Biochemist: What surface of the target does the binder cover?

Structural biologist: A stretch of strands and loops on a lipoyl-binding domain-containing protein from Candidatus Acetothermia bacterium. The binder is an antibody Fv. Every structure and effect we discuss is computed, not measured.

Biochemist: The target is: MSEENDKYLHLPDLGEVDEVTIVEWLKGEGESFAVGDDLVEVETEKTTFIVDAPAAGRIERILRRAGEKACTGDRLAELTSQL

The starting binder is: VH: QVQLQESGPGLVKPSETLSLTCTVSGGSSISGSSSWGWIRQPPGKGLEWIGSIYYIEFTLYNPSLKSRVTISVDTSKNQFSLKMNSMTAADTAVYYCARRDFPVRDIDTGEVIGDNDYWGQGTLVTVSS VL: QSALTQPPSVSGAPGQRVAISCTGSSANIGAGSRVHWYQQLPRTAPKLLIYGNSNRPSGVPDRFSGSQSGTSASLVITGLQPEDEADYFCQSGDLILDMLVFGTGTKVTVL

Co-folded model of the target and the binder:
């Protein structure tokens, strides 16, 4: 993983939309997660998507909370640098 | 319907490199809305995850295999591939490629769309001199 | 061996109920990683049967159900049918190993 991806969870490129609204975090601050865990539900105009973890980690701080908007590449959460 | 098909050699010599390609057809292209992975199964045994690509560019590998495995994607050909160096007899297995869709829900109806996974039919790779 | 352990086999008569356990640890199921189940018919690729502990994909009969408690998960098949004779694998993420792990597999035999 890159150093930036080790430090932050970013909104991935979901394809045809650039902006989403955060619906709900499925892991909270201080929680650890494994690859494939559901991290955060986001909403476009027509659908919701669940952003899954591409690797194990732990959420240190949530940067975009429910109801807030985010664009592709935005930092959604700060991750603990080590498991 | 989405179809995945593995292609590559069925016989590999010890110490050589396995190269497999998964071709995706049937309307859907390789995209960041799914994860794309390689899994293997030795004859008569269980499933072993080799690695997956998330969001097109994030690759995670089974740590026991990581030193000799590379998974890559070519979106222009709608293909993703596996290279595994230094093959031994212990690597004899059926190799599957697979796609796992992230769950997607229609906001207006609440209906879950995209809750499927797709596997190729598998290709047996035998490591023998 | 595998981080997720299943019984090697279970059996039942048509119409009966069978349950397959998947025993993990605090590094995987016990850490809240979701459990998925795959059915593998003889000489075929695995097929997703249950995702996210308890959800059925479209086309999977409601006689298949999944649950999770503590560090373990369970797949239950009610109204067992001859076509349910297959191998069943659980699967989860593991935060210590940083990988996806499959269970050891269970062969279901319909008597």
């Amino acid at each position: 993983m890159s150093e930036e991806n080790d430090k932050y969870l970013h909104l991935p490129d979901l394809g045809e939309v650039d902006e989403v609204t955060i619906v709900e975090w499925l892991k909270g601050e201080g929680e650890s997660f494994a690859v494939g865990d559901d991290l955060v539900e986001v909403e476009t105009e027509k659908t919701t998507f669940i952003v899954d973890a591409p690797a194990a980690g732990r959420i240190e701080r949530i940067l975009r909370r429910a109801g807030e908007k985010a664009c592709t590449g935005d930092r959604l959460a700060e991750l603990t640098s080590q498991l | 319907q989405v179809q995945l098909q593995e292609s590559g050699p069925g016989l590999v010599k010890p110490s050589e490199t396995l190269s497999l390609t998964c071709t995706v057809s049937g309307g859907s292209s390789i995209s960041g809305s799914s994860s794309w992975g390689w899994i293997r199964q030795p004859p008569g045994k269980g499933l072993e995850w080799i690695g997956s690509i998330y969001y097109i560019e994030f690759t995670l590998y089974n740590p026991s295999l990581k030193s000799r495995v590379t998974i890559s994607v070519d979106t222009s050909k709608n293909q993703f591939s596996l290279k595994m160096n230094s093959m031994t007899a212990a690597d004899t297995a059926v190799y599957y490629c697979a796609r796992r869709d992230f769950p997607v829900r229609d906001i207006d109806t609440g209906e879950v769309i995209g809750d499927n996974d797709y596997w190729g039919q598998g290709t047996l790779v035998t490591v023998s001199s | 061996q595998s981080a997720l352990t299943q019984p090697p086999s279970v059996s039942g008569a048509p119409g009966q109920r069978v349950a397959i356990s998947c025993t993990g640890s605090s590094a995987n199921i016990g850490a809240g990683s979701r459990v998925h189940w795959y059915q593998q018919l003889p000489r075929t690729a695995p097929k997703l049967l249950i995702y996210g502990n308890s959800n059925r994909p479209s086309g999977v009969p409601d006689r298949f159900s999944g649950s999770q408690s503590g560090t373990s998960a369970s797949l239950v098949i009610t109204g067992l049918q001859p076509e349910d004779e297959a191998d069943y694998f659980c699967q989860s993420g593991d935060l210590i190993l940083d990988m996806l792990v499959f269970g050891t597999g269970t062969k279901v035999t319909v008597l």

Numbering is sequential along each chain, and the parent is the best design so far. If we swap in heavy Tyr55Leu and Leu60Arg, does the binder hold on differently?

Structural biologist: In CDR-H2, Tyr55 contacts target Pro12 and hydrogen-bonds to the Asp52 backbone, while Leu60 lies against target Val35 and Ala55. The predicted hold is far weaker, with no reliable pose. Leucine cannot make that bond, and arginine probably suits the nonpolar patch poorly.

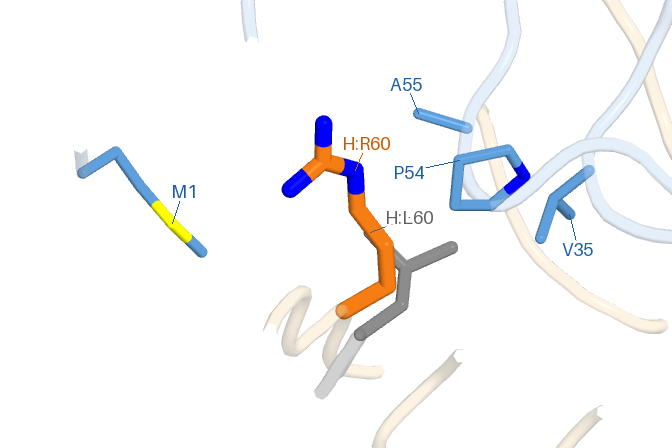
Heavy Leu60Arg near target Val35, Pro54 and Ala55, with the old side chain gray, the new orange and the target blue. Only one of the repeated predictions is pictured each time, with dashes for its possible hydrogen bonds; the text goes by what most predictions agree on, which may be fewer bonds.

Biochemist: Is binding lower or higher after heavy Tyr54Ile and light Asp98Tyr?

Structural biologist: Tyr54 rests on target Val35 and Pro54. Asp98, in CDR-L3, contacts target Ala56 and hydrogen-bonds to its backbone. Predicted binding is much lower, and placement becomes uncertain. Either the lost ring or the added bulk could be responsible.

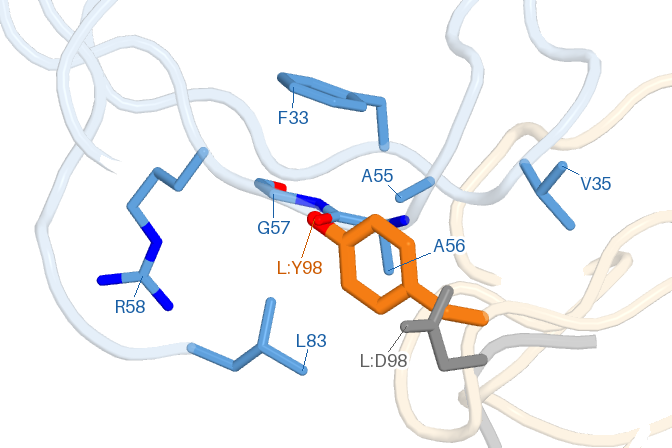
Light Asp98Tyr, laid onto the parent's pose, near target Ala55 and Ala56.

Biochemist: Say what heavy Phe58Tyr and light Leu100Tyr do to the interaction.

Structural biologist: Phe58 sits against target Asn5 and Pro54, and Leu100 against target Val35. The modelled interaction tightens, making this the parent. Both tyrosines keep those contacts, and Tyr100 also reaches target Gly36. Broader coverage may help, though the credit cannot be divided.

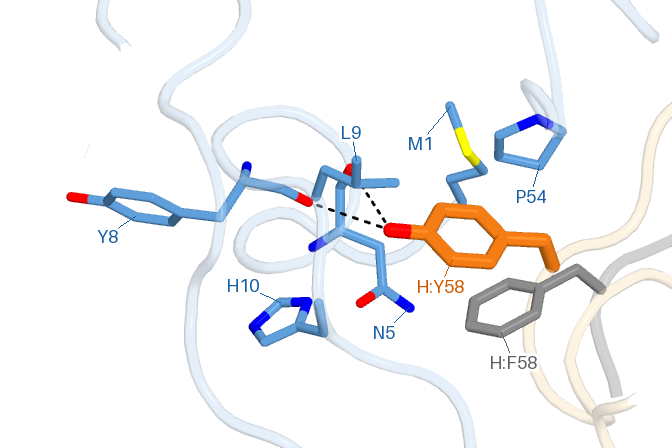
Heavy Phe58Tyr near target Asn5, Tyr8, His10 and Pro54.

Biochemist: What do heavy Thr59Ser and light Leu95Thr do to affinity?

Structural biologist: Thr59 has no lasting target contact. Leu95 touches target Ala34, and its backbone hydrogen-bonds to target Gln82. Predicted affinity falls sharply. Ser59 stays clear, while Thr95 contacts target Phe33 and Ala34 but loses the bond. That hardly explains so large a drop.

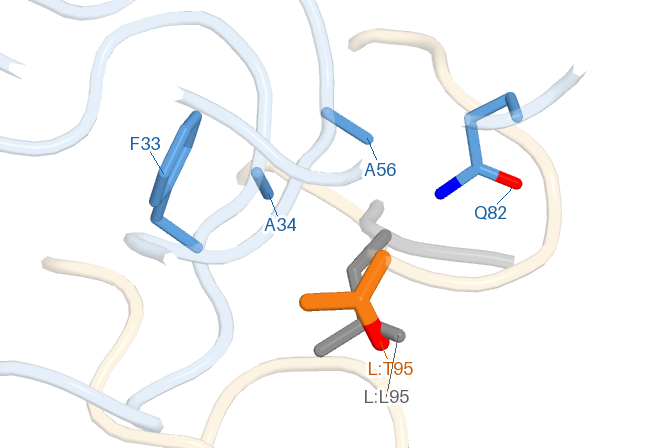
Light Leu95Thr near target Phe33, Ala34 and Gln82.

Biochemist: With heavy Tyr58Gln and Leu60Pro, does the hold change?

Structural biologist: Tyr58 covers target Asn5 and Pro54, and Leu60 covers target Val35 and Ala55. The binder is predicted to lose some hold. Both new residues contact only Pro54, so reduced packing is the likely cost.

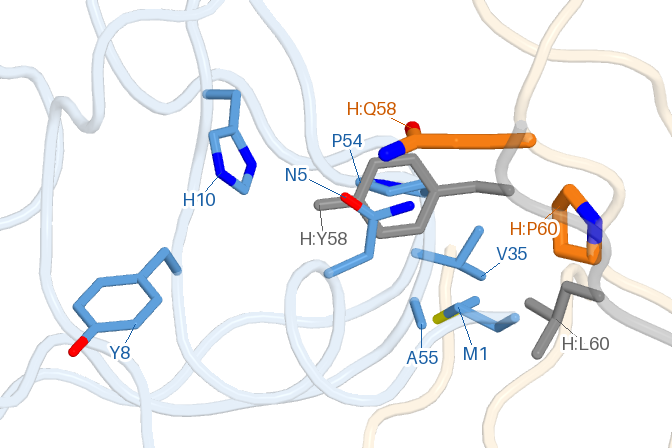
Heavy Tyr58Gln and Leu60Pro near target Asn5, Val35, Pro54 and Ala55.

Biochemist: Is binding lower or higher after heavy Glu57Gly and light Asp98Asn?

Structural biologist: Glu57 grazes target Asn5, and Asp98 bonds to the target Ala56 backbone. Binding is computed to be higher, so both carry forward. The Gly57 backbone hydrogen-bonds to Asn5, and Asn98 preserves the Ala56 contacts. Glycine's flexibility may help, as may shedding two negative charges beside an acidic target.

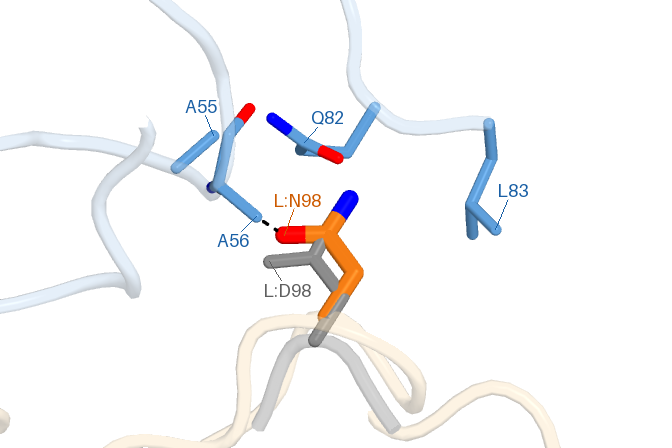
Light Asp98Asn near target Ala55, Ala56 and Gln82.

Biochemist: Say what heavy Pro103Asp and light Asp94Pro do.

Structural biologist: Pro103, in CDR-H3, skims target Thr48, Phe49 and Ile50, while Asp94 skims target Ala34. The predicted interaction loosens greatly, leaving no dependable pose. Aspartate may be repelled by nearby target carboxylates, or proline may distort CDR-L3.

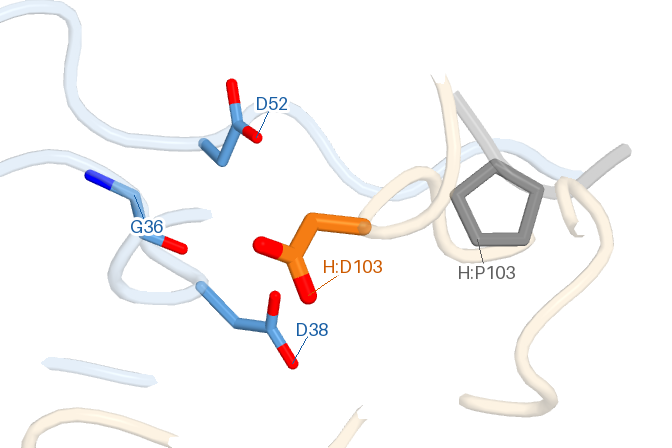
Heavy Pro103Asp, laid onto the parent's pose, near target Asp38 and Asp52.

Biochemist: What do light Gly93Ile and Met99Glu do to affinity?

Structural biologist: Both old residues brush target Val35, and Gly93 also brushes Ala34. Expected affinity drops steeply, and the model cannot place the binder reliably. Isoleucine may lack room, and glutamate brings charge to a nonpolar spot.

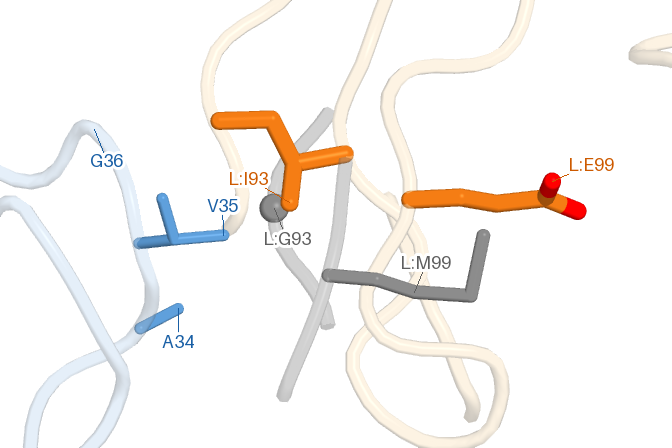
Light Gly93Ile and Met99Glu near target Ala34, Val35 and Gly36.

Biochemist: If we swap in heavy Gly32Asn and Arg105Thr, is the hold different?

Structural biologist: Gly32, in CDR-H1, grazes target Pro12 and Asp13. Arg105 pairs backbone to backbone with target Thr48. The predicted hold is about the same, so the parent stays. Asn32 grazes target Asp13 and Gly15, and Thr105 keeps the pairing, which apparently needs no arginine.

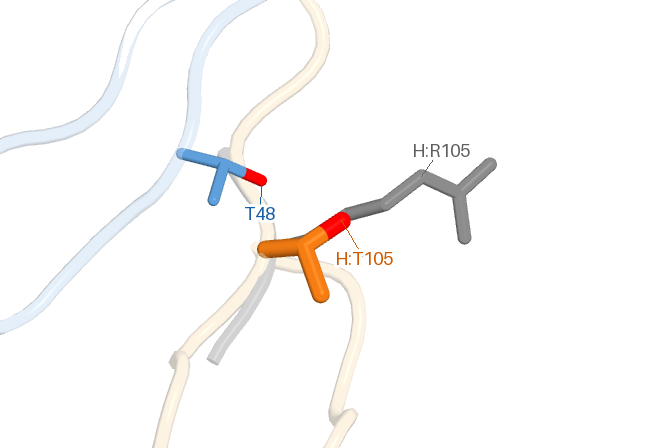
Heavy Arg105Thr beside target Thr48.

Biochemist: Is binding lower or higher after heavy Tyr54Trp and Ile56Thr?

Structural biologist: Tyr54 now rests on target Pro54, and Ile56 makes no consistent contact. Predicted binding is far lower. Trp54 adds target Val35 and Thr56 bonds through its backbone to target Asn5. However, heavy Tyr58 loses hydrogen bonds it makes in this parent to target Tyr8 and His10, and heavy Phe102 leaves target Asp52. The larger ring may displace its neighbors.

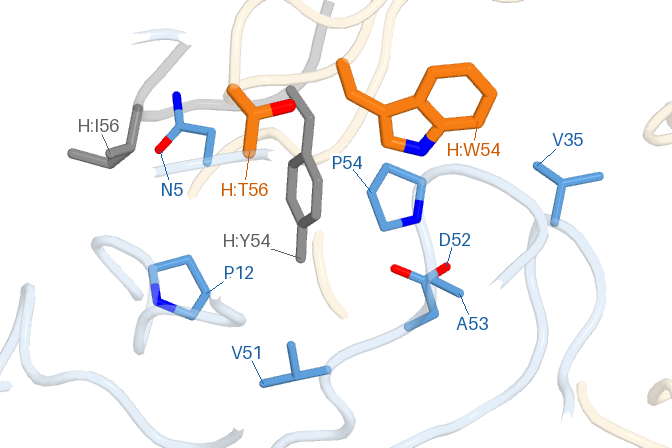
Heavy Tyr54Trp and Ile56Thr near target Asn5, Val35 and Pro54.

Biochemist: Say what heavy Gly32Leu and Tyr58Phe do to the interaction.

Structural biologist: Gly32 skims target Pro12 and Asp13. Tyr58 contacts target Asn5 and Pro54, and bonds to the Tyr8 and His10 backbones and the His10 side chain. The modelled interaction loosens. Leu32 makes no stable contact, and Phe58 packs but forms none of those bonds. The hydroxyl probably matters, since heavy Tyr55's new contact with His10 does not compensate.

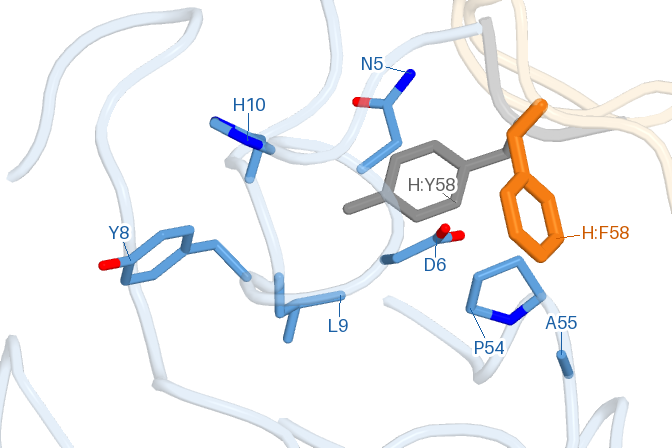
Heavy Tyr58Phe near target Asn5, Tyr8, His10 and Pro54.

Biochemist: What do heavy Phe102Leu and light Ile96Glu do to affinity?

Structural biologist: Phe102 nestles against target Pro12, Leu14, Val51 and Asp52, while Ile96 brushes target Leu83. Predicted affinity holds steady, and we keep the parent. Leu102 only grazes target Leu14 and Ile50 through Asp52, and Glu96 makes no lasting contact. The ring seems dispensable.

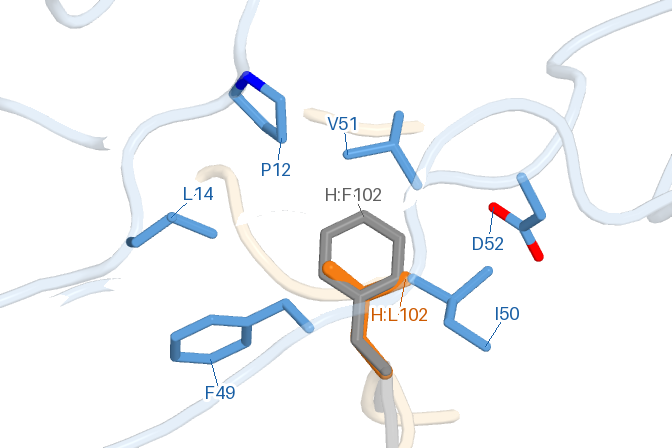
Heavy Phe102Leu near target Pro12, Leu14, Val51 and Asp52.

Biochemist: With heavy Phe102Lys and light Ser33Tyr, does the hold change?

Structural biologist: Phe102 occupies that mostly nonpolar patch, and Ser33, in CDR-L1, hydrogen-bonds to target Asp37. The predicted hold is much weaker, with no trustworthy pose. Burying lysine could be costly, or tyrosine may be too large for serine's place.

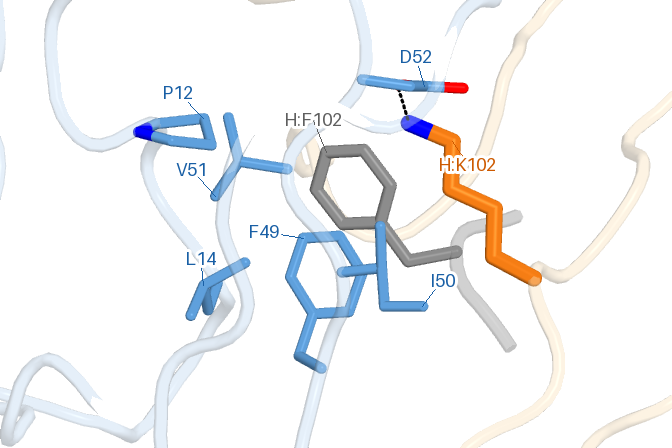
Heavy Phe102Lys near target Leu14, Phe49, Val51 and Asp52.

Biochemist: Is binding lower or higher after heavy Arg105Tyr and light Asn98Leu?

Structural biologist: Arg105 pairs with target Thr48, and Asn98 bonds to the target Ala56 backbone. Computed binding is much lower. Tyr105 keeps its pairing and adds target Ile50, but Leu98 trades Ala56 for target Gln82, and heavy Phe102 leaves target Asp52. Losing the Ala56 bond is a plausible cause.

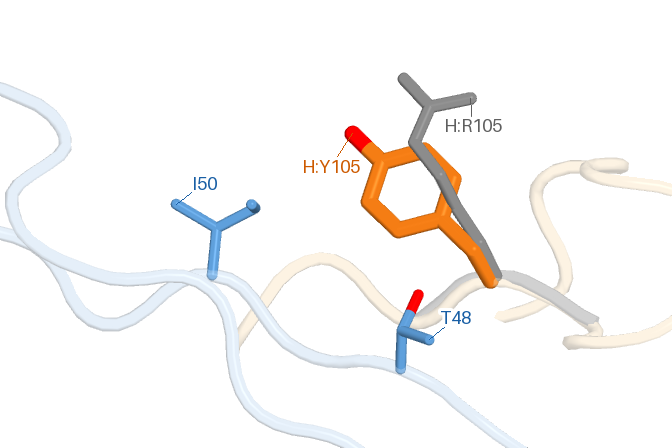
Heavy Arg105Tyr near target Thr48 and Ile50.

Biochemist: Say what heavy Phe102Ile and Pro103Leu do to the interaction.

Structural biologist: Phe102 contacts target Pro12, Leu14, Val51 and Asp52, and Pro103 skims target Thr48 through Ile50. The predicted interaction tightens, and both are kept. Ile102 lies along target Phe49, Ile50 and Val51, while Leu103 packs against Ile50 and pairs with its backbone. Unlike proline, leucine has a backbone NH, which may help extend the strand pairing where the side chain also fits.

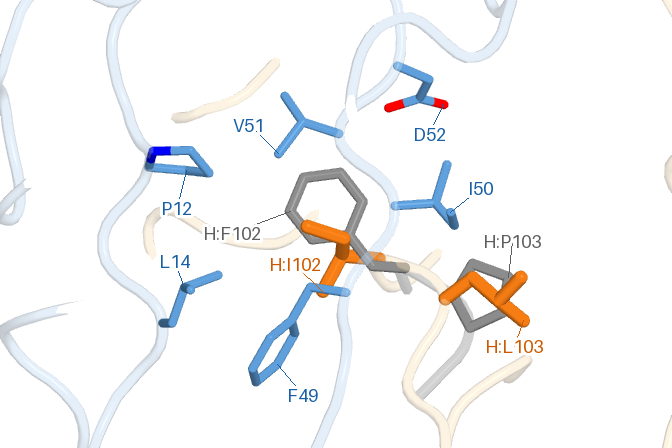
Heavy Phe102Ile and Pro103Leu near target Phe49, Ile50 and Val51.

Biochemist: Which design is best overall?

Structural biologist: That one, with a confidently modelled interface and far better predicted binding than the start. It carries heavy Glu57Gly, Phe58Tyr, Phe102Ile and Pro103Leu, plus light Asp98Asn and Leu100Tyr.

Its sequence is: VH: QVQLQESGPGLVKPSETLSLTCTVSGGSSISGSSSWGWIRQPPGKGLEWIGSIYYIGYTLYNPSLKSRVTISVDTSKNQFSLKMNSMTAADTAVYYCARRDILVRDIDTGEVIGDNDYWGQGTLVTVSS VL: QSALTQPPSVSGAPGQRVAISCTGSSANIGAGSRVHWYQQLPRTAPKLLIYGNSNRPSGVPDRFSGSQSGTSASLVITGLQPEDEADYFCQSGDLILNMYVFGTGTKVTVL

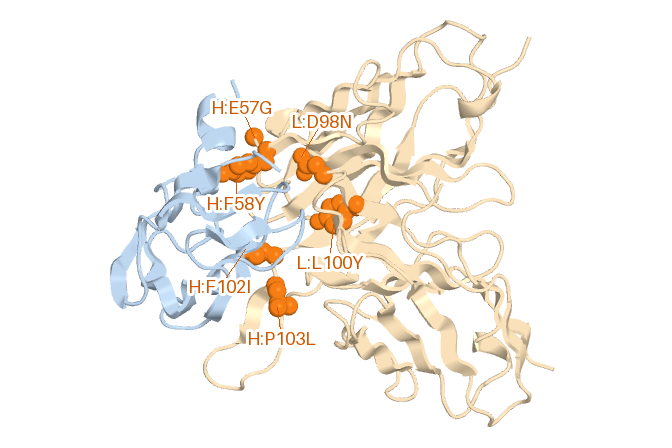
The final complex, with the target pale blue, the binder pale orange and changed side chains as orange spheres.

Biochemist: What does this target want from a binder?

Structural biologist: The predictions favor a CDR-H3 that pairs with the target backbone at Lys46, Thr48 and Ile50, with nonpolar side chains at heavy 102, 103, 104 and 107. In CDR-H2, they favor tyrosines at 54, 55 and 58, packing around target Pro12 and Pro54 and bonding to Asp52, Tyr8 and His10, along with glycine at 57 and leucine at 60. On the light chain, Leu95 and Tyr100 cover target Ala34 through Gly36, a small polar residue at 98 bonds to Ala56, and Arg34 forms a salt bridge with target Asp38.

They disfavor charge against the nonpolar patches, extra bulk at heavy 54 or light 93, and losing the hydrogen bonds at heavy 55, heavy 58 or light 98. Because replacements come in pairs, each single-position preference remains an inference.